# A nanobody against a dinitrogenase iron-molybdenum cofactor biosynthesis protein

This site posed a mixed chemical problem: a binder had to cover exposed methionine, proline and isoleucine side chains on a helical surface while accommodating the polar, often acidic residues around them. The target was a dinitrogenase iron-molybdenum cofactor biosynthesis protein from Methanosarcinales, possibly a single domain of it, and the binder was a 116-residue nanobody. All structures and binding effects described here were computed, and none was measured experimentally.

Target sequence: MKICATAESDNLDAAVAQHFGKSPYFIFVDSVTMEWEVVENPADRTEKGAGMQVAPILIERDVDLLITGKVGTNTSQILATAEIKVVQGVTGSVREALEEHKKMWTE

Starting nanobody: EVQLVESGGGQVETGGSLRLSCQASGSPLSRYYVAWFRQRPGKEREFVATINPDGSSTTYGSSVKGRFTISRDNAKSTVYLQMNSLKPEDTAVYYCYAVRKRRTSWGQGTQVTVSS

Numbering runs sequentially along each chain and follows no antibody scheme. A script made each variant by mutating the parent, the best nanobody up to that point.

1. Val34→Ala changed a CDR1 residue with no persistent target contact, and Thr104→Asn changed a CDR3 residue lying against target Ile59. Predicted binding was essentially unchanged, and the parent stayed. Asn104 still met Ile59, suggesting that either small polar side chain could serve there.

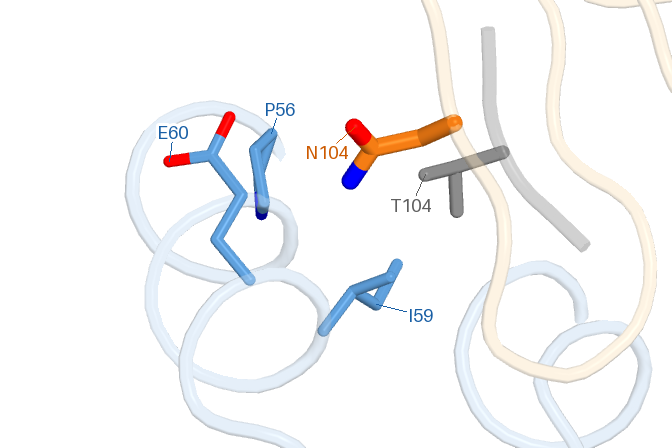
Thr104→Asn beside target Pro56, Ile59 and Glu60, with the old side chain gray, the new one orange and target residues blue. Only one of the repeated predictions is pictured each time, with dashes for its possible hydrogen bonds; the text goes by what most predictions agree on, which may be fewer bonds.

2. Ser57→Ala in CDR2 came with Arg102→Glu in CDR3. The serine had hydrogen-bonded to target Asn74, and the arginine had formed a salt bridge with target Asp64. Computed binding went down, and neither mutation was kept. No reliable bound structure emerged. Placing a carboxylate near Asp64 was a plausible cause, although the missing serine hydroxyl could also have mattered.

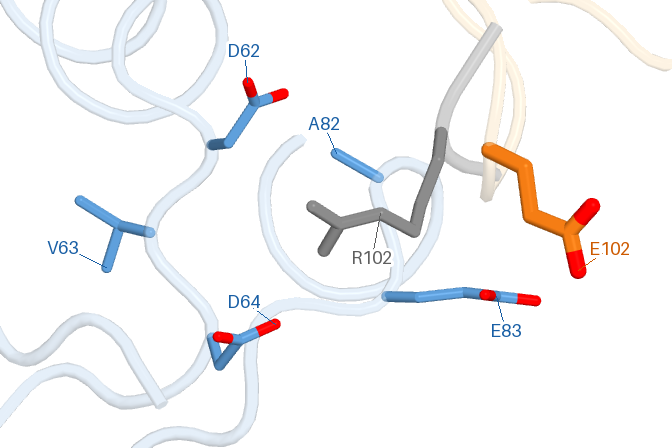
Arg102→Glu, overlaid on the parent's pose, with target Asp62, Val63, Asp64, Ala82 and Glu83.

3. Asn52→Val altered a CDR2 residue that grazed target Gln77, while Tyr97→Gln replaced a CDR3 ring that rested on target Pro56 and hydrogen-bonded to Glu60. The pair was predicted to be damaging and was dropped. The binder's placement became uncertain, perhaps because glutamine could not cover the proline as a ring did.

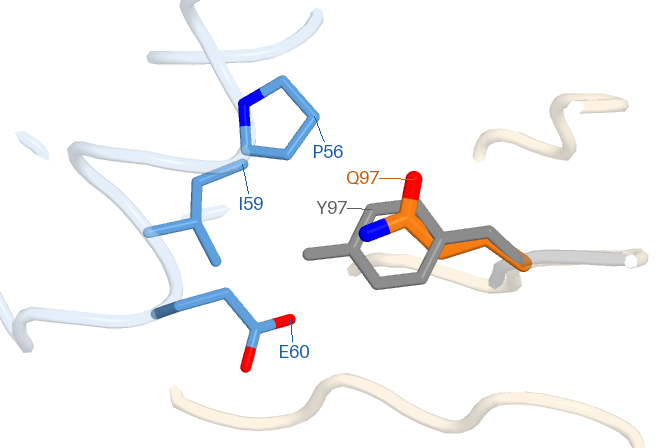
Tyr97→Gln, overlaid on the parent's pose, with target Pro56, Ile59 and Glu60.

4. Thr58→Ala in CDR2 accompanied Lys101→Val in CDR3. The threonine had only brushed target Asn74, whereas the lysine lay against target Glu83 and shared a backbone-to-backbone hydrogen bond with Thr81. Predicted binding was reduced, so the parent remained. The new contacts could not be trusted, but a β-branched valine might have disturbed that backbone pairing.

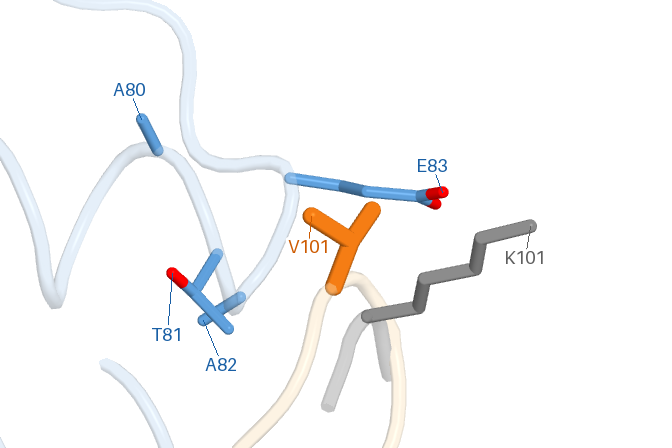
Lys101→Val, overlaid on the parent's pose, with target Ala80, Thr81, Ala82 and Glu83.

5. Arg102→Tyr, on its own, replaced the salt-bridge partner of target Asp64. The variant was predicted to bind more weakly and was set aside. It had no well-defined pose, and a neutral ring probably could not substitute for a positive charge at this acidic loop.

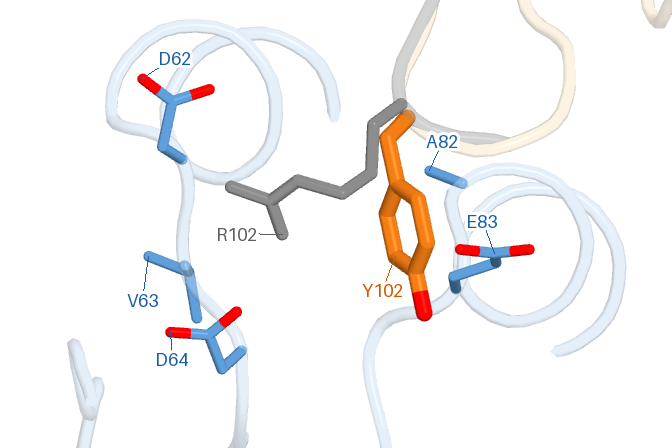
Arg102→Tyr, overlaid on the parent's pose, with target Asp62, Val63, Asp64, Ala82 and Glu83.

6. Tyr33→Leu changed the CDR1 contact with target Gln77 and Ile78, and Val99→Phe changed the CDR3 contact with target Ile59 and Ala82. Together they were predicted to be tolerated, without displacing the parent. Leu33 met target Thr81, and Phe99 reached Ile78 and Thr81 as well as the valine's partners. That broader contact brought no evident net benefit.

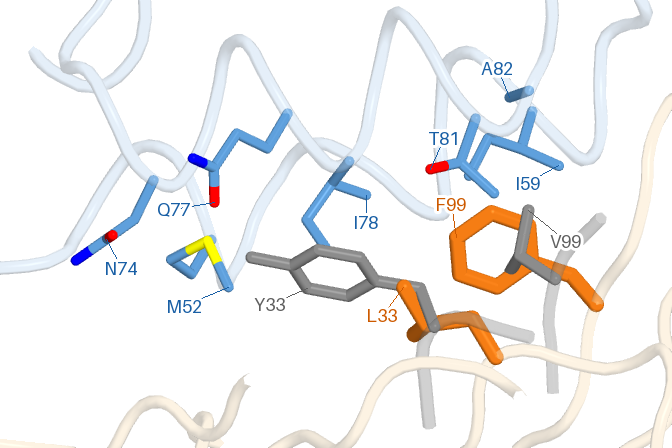
Val99→Phe and Tyr33→Leu among target Ile59, Gln77, Ile78, Thr81 and Ala82.

7. Tyr33→Leu was next made alone, again replacing the ring beside target Gln77 and Ile78. Predicted binding improved, and this variant became the parent. Leu33 sat against Ile78, where an aliphatic side chain may have fitted better than a bulky phenol. The comparison also suggested that Phe99 had offset the leucine's benefit.

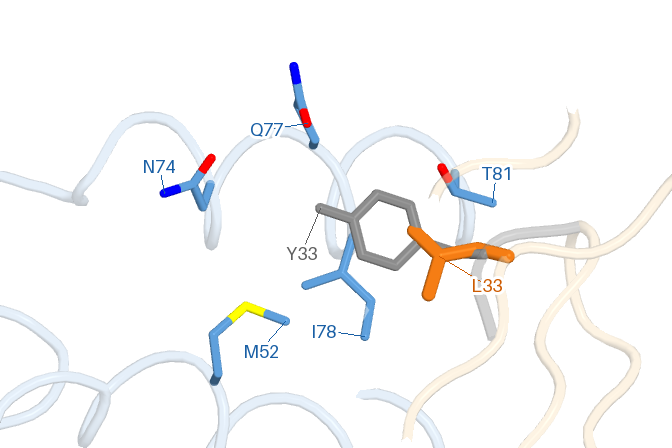
Tyr33→Leu with target Met52, Asn74, Gln77, Ile78 and Thr81.

8. Val99→Tyr put a phenol where valine had touched target Ile59 and Ala82. A large predicted loss followed, and valine stayed. No convincing complex was obtained. Since phenylalanine had been accommodated here, the likely difficulty was burying a hydroxyl, on top of the added bulk, among nonpolar groups.

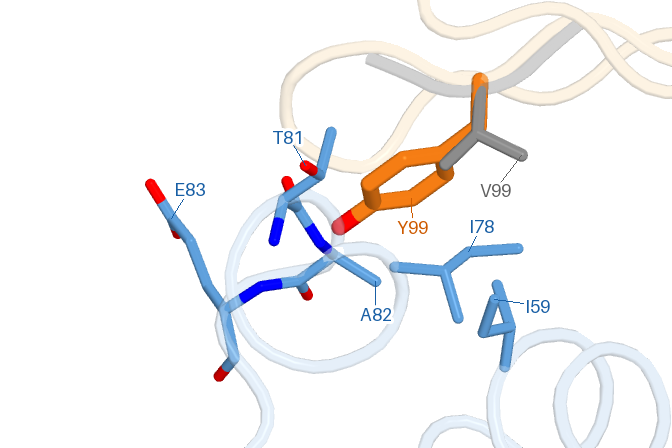
Val99→Tyr, overlaid on the parent's pose, with target Ile59, Ile78, Thr81, Ala82 and Glu83.

9. Thr50→Tyr enlarged a CDR2 residue lying on target Met52, and Lys101→Ile replaced the partner of target Thr81 and Glu83. Computed binding fell sharply, and both were discarded. With no dependable pose, crowding at Met52 could not be distinguished from the cost of another β-branched residue at binder position 101.

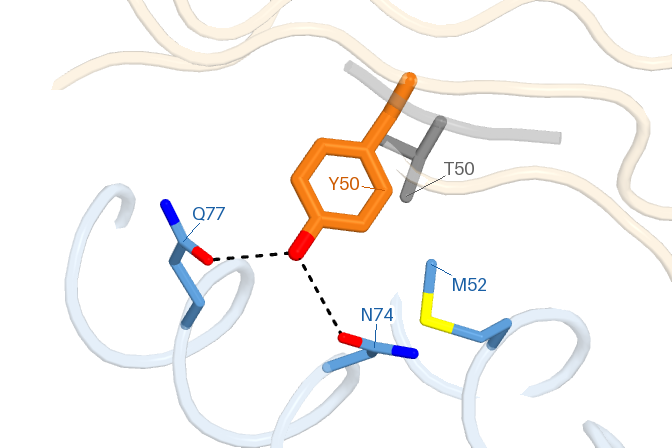
Thr50→Tyr with target Met52, Asn74 and Gln77.

10. Leu33→Val and Tyr97→Arg changed the residues resting on target Ile78 and Pro56, respectively. This variant was predicted to bind far more weakly and went no further. Its contacts were uncertain, but valine may have fallen short of Ile78, while arginine would have brought charge onto a nonpolar patch.

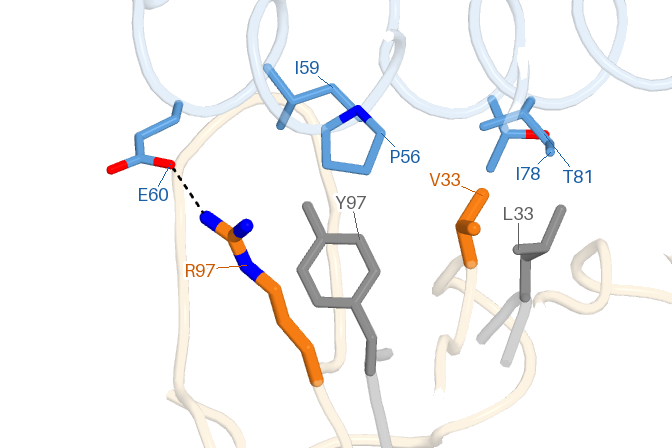
Tyr97→Arg and Leu33→Val with target Pro56, Ile59, Glu60, Ile78 and Thr81.

11. Arg102→Met replaced a residue that, in this parent, both paired with target Asp64 and hydrogen-bonded to the Val63 backbone. Predicted binding was reduced, and arginine was retained. The binder could not be placed reliably. Methionine is also long and flexible, so the result pointed to the guanidinium group as the useful feature.

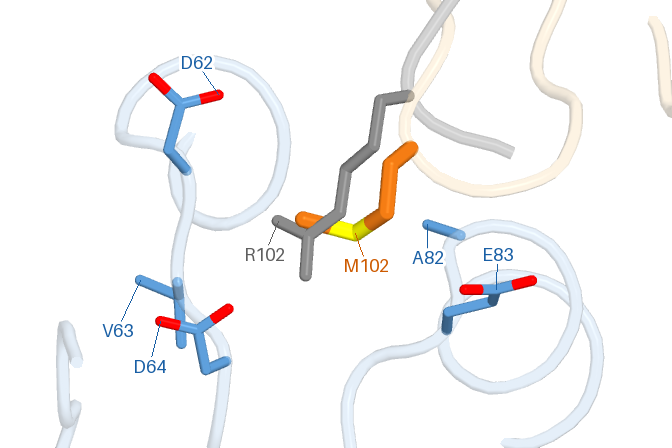
Arg102→Met with target Asp62, Val63, Asp64, Ala82 and Glu83.

12. Tyr97→Val exchanged the ring on target Pro56 for a small aliphatic group. The mutation was predicted to be damaging and was not kept. Although the bound geometry was unresolved, hydrophobicity alone seemed insufficient without the reach or flat face of a ring.

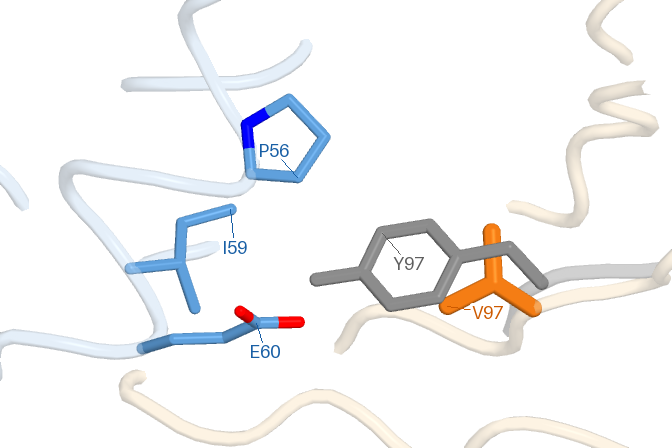
Tyr97→Val with target Pro56, Ile59 and Glu60.

13. Tyr97→Phe was combined with Thr104→His. In the parent, the tyrosine lay on target Pro56 and the threonine only skimmed Ile59. Computed binding went up substantially, and both mutations were carried forward. Phe97 covered target Pro56 and Ile59, His104 lay against Ile59 and Glu60, and binder Arg102 gained hydrogen bonds to the target backbone at Asp62 and Ala82. Fuller coverage of the helix probably helped, though neither mutation could be credited alone.

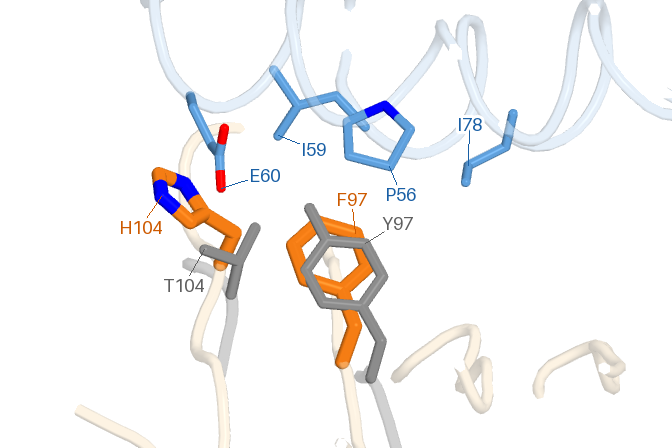
Tyr97→Phe and Thr104→His with target Pro56, Ile59, Glu60 and Ile78.

14. Ser57→Arg lengthened a CDR2 residue that by now made only glancing contact with target Gln77. Predicted binding was about the same, so the parent stood. Arginine remained just as peripheral, and the hydrogen bond from binder Thr59 to target Asn74 disappeared at no apparent net cost.

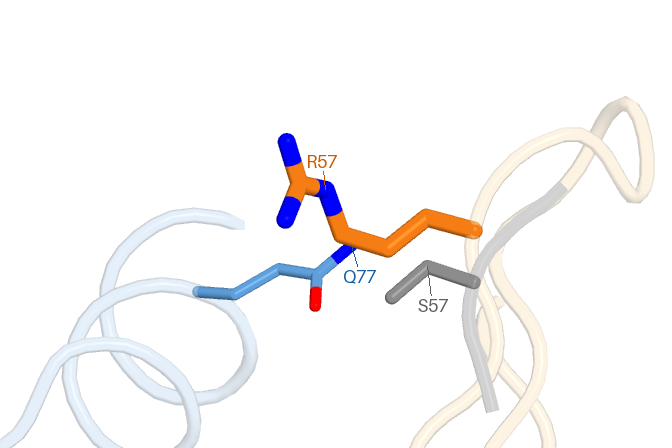
Ser57→Arg beside target Gln77.

15. Leu33→Thr placed a shorter, polar side chain where leucine had met target Ile78. The predicted loss was large, and leucine stayed. Thr33 instead touched and hydrogen-bonded to target Thr81, while binder Arg102 lost a hydrogen bond to the backbone of target Glu83. The new polar interaction apparently could not repay the lost hydrophobic packing.

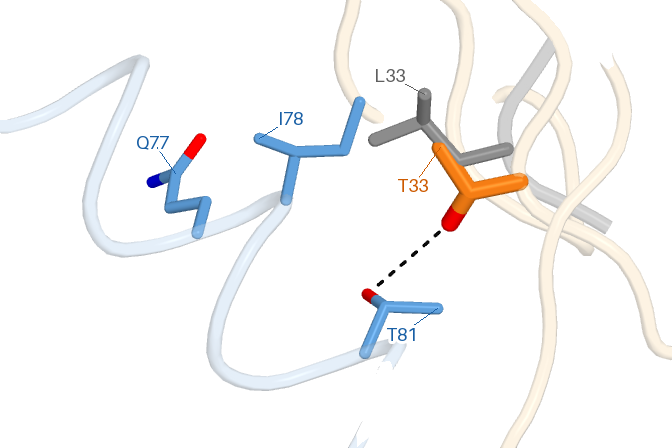
Leu33→Thr with target Gln77, Ile78 and Thr81.

16. Thr59→Asn altered a CDR2 residue that lay against target Asn74 and hydrogen-bonded to it. The change was predicted to be tolerated but was not adopted. Asparagine preserved both interactions, which probably explained the even result.

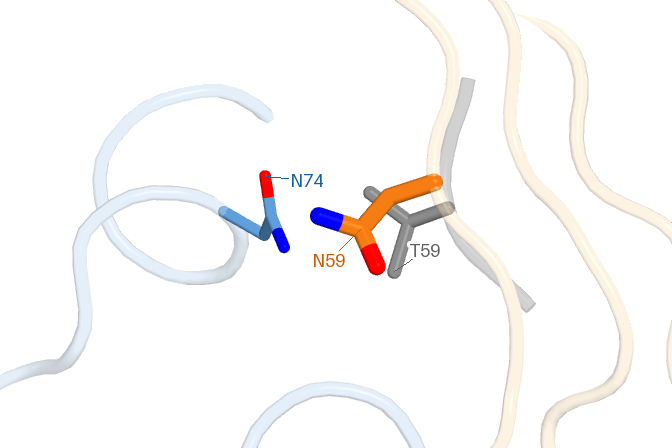
Thr59→Asn beside target Asn74.

17. Thr59→Asp changed the same partner of target Asn74, and Arg100→Trp changed a CDR3 residue that scarcely reached target Thr81. The combination was predicted to be advantageous and became the parent. Both new residues kept their predecessors' contacts, so local interactions did not explain the gain. Elsewhere, binder Phe37 reached target Met52 and binder Arg45 made a backbone hydrogen bond to target Gln53, while Arg102 lost its bonds to the target backbone at Asp62, Ala82 and Glu83.

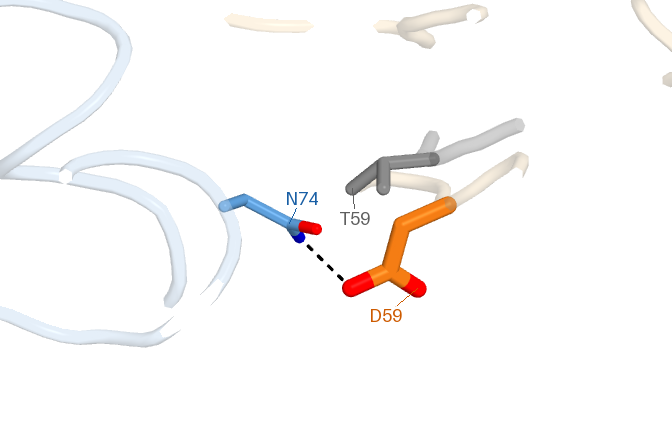
Thr59→Asp beside target Asn74.

18. Trp100→Arg restored the original residue at the marginal contact with target Thr81, and His104→Asn replaced the ring on target Ile59 and Glu60. Predicted binding was greatly reduced, and the parent was kept. Arg100 remained marginal, and Asn104 touched only Ile59. Binder Leu33 also lost contact with target Thr81, as did Phe37 with target Met52. Removing the histidine may have loosened the interface, but the returning positive charge could have contributed.

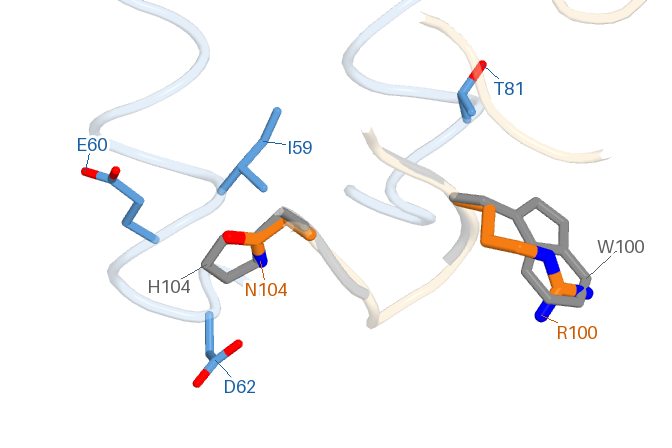
His104→Asn and Trp100→Arg with target Ile59, Glu60, Asp62 and Thr81.

19. Trp100→Asn swapped the indole grazing target Thr81 for a small amide. Computed binding held steady, and the parent remained. Asparagine was equally peripheral, so the gain in variant 17 more likely came from Asp59 or from removing Arg100 than from tryptophan itself.

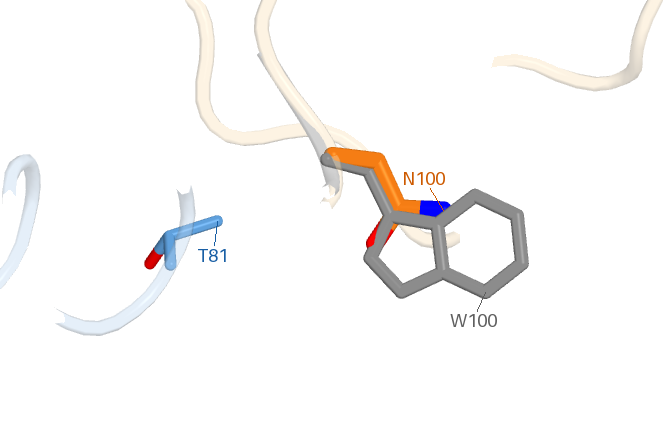
Trp100→Asn beside target Thr81.

The best design overall was variant 17, which carried Tyr33→Leu, Thr59→Asp, Tyr97→Phe, Arg100→Trp and Thr104→His. It was predicted to bind far more tightly than the starting nanobody, with a confidently modelled interface.

Final nanobody: EVQLVESGGGQVETGGSLRLSCQASGSPLSRYLVAWFRQRPGKEREFVATINPDGSSTDYGSSVKGRFTISRDNAKSTVYLQMNSLKPEDTAVYYCFAVWKRRHSWGQGTQVTVSS

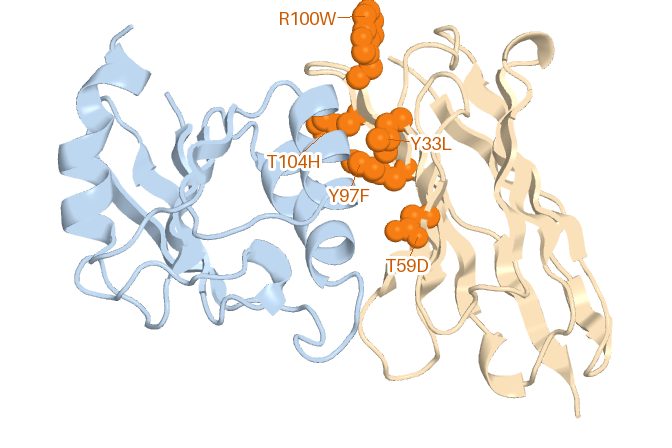
The final complex, with the target pale blue, the binder pale orange and side chains that differ from the start shown as orange spheres.

Overall, the predictions favored well-sized nonpolar side chains over the target's helices: Leu33 against Ile78, Phe97 across Pro56 and Ile59, and a compact Val99 among Ile59, Ile78 and Ala82. His104, introduced together with Phe97, extended that cover to target Glu60. The binder's Phe37, Phe47, Thr50 and Trp106 completed the surface over target Met52 and Pro56, although none was tested alone.

At the edges, the predictions favored Arg102 opposite target Asp64 and, less certainly, Lys101 beside target Thr81 and Glu83. Binder position 59 accepted several small hydrogen-bonding partners for target Asn74, and positions 57 and 100 allowed some variety. They argued against removing the positive charge at binder position 102, placing threonine at 33 or tyrosine at 99, and giving up the aromatic ring at 97.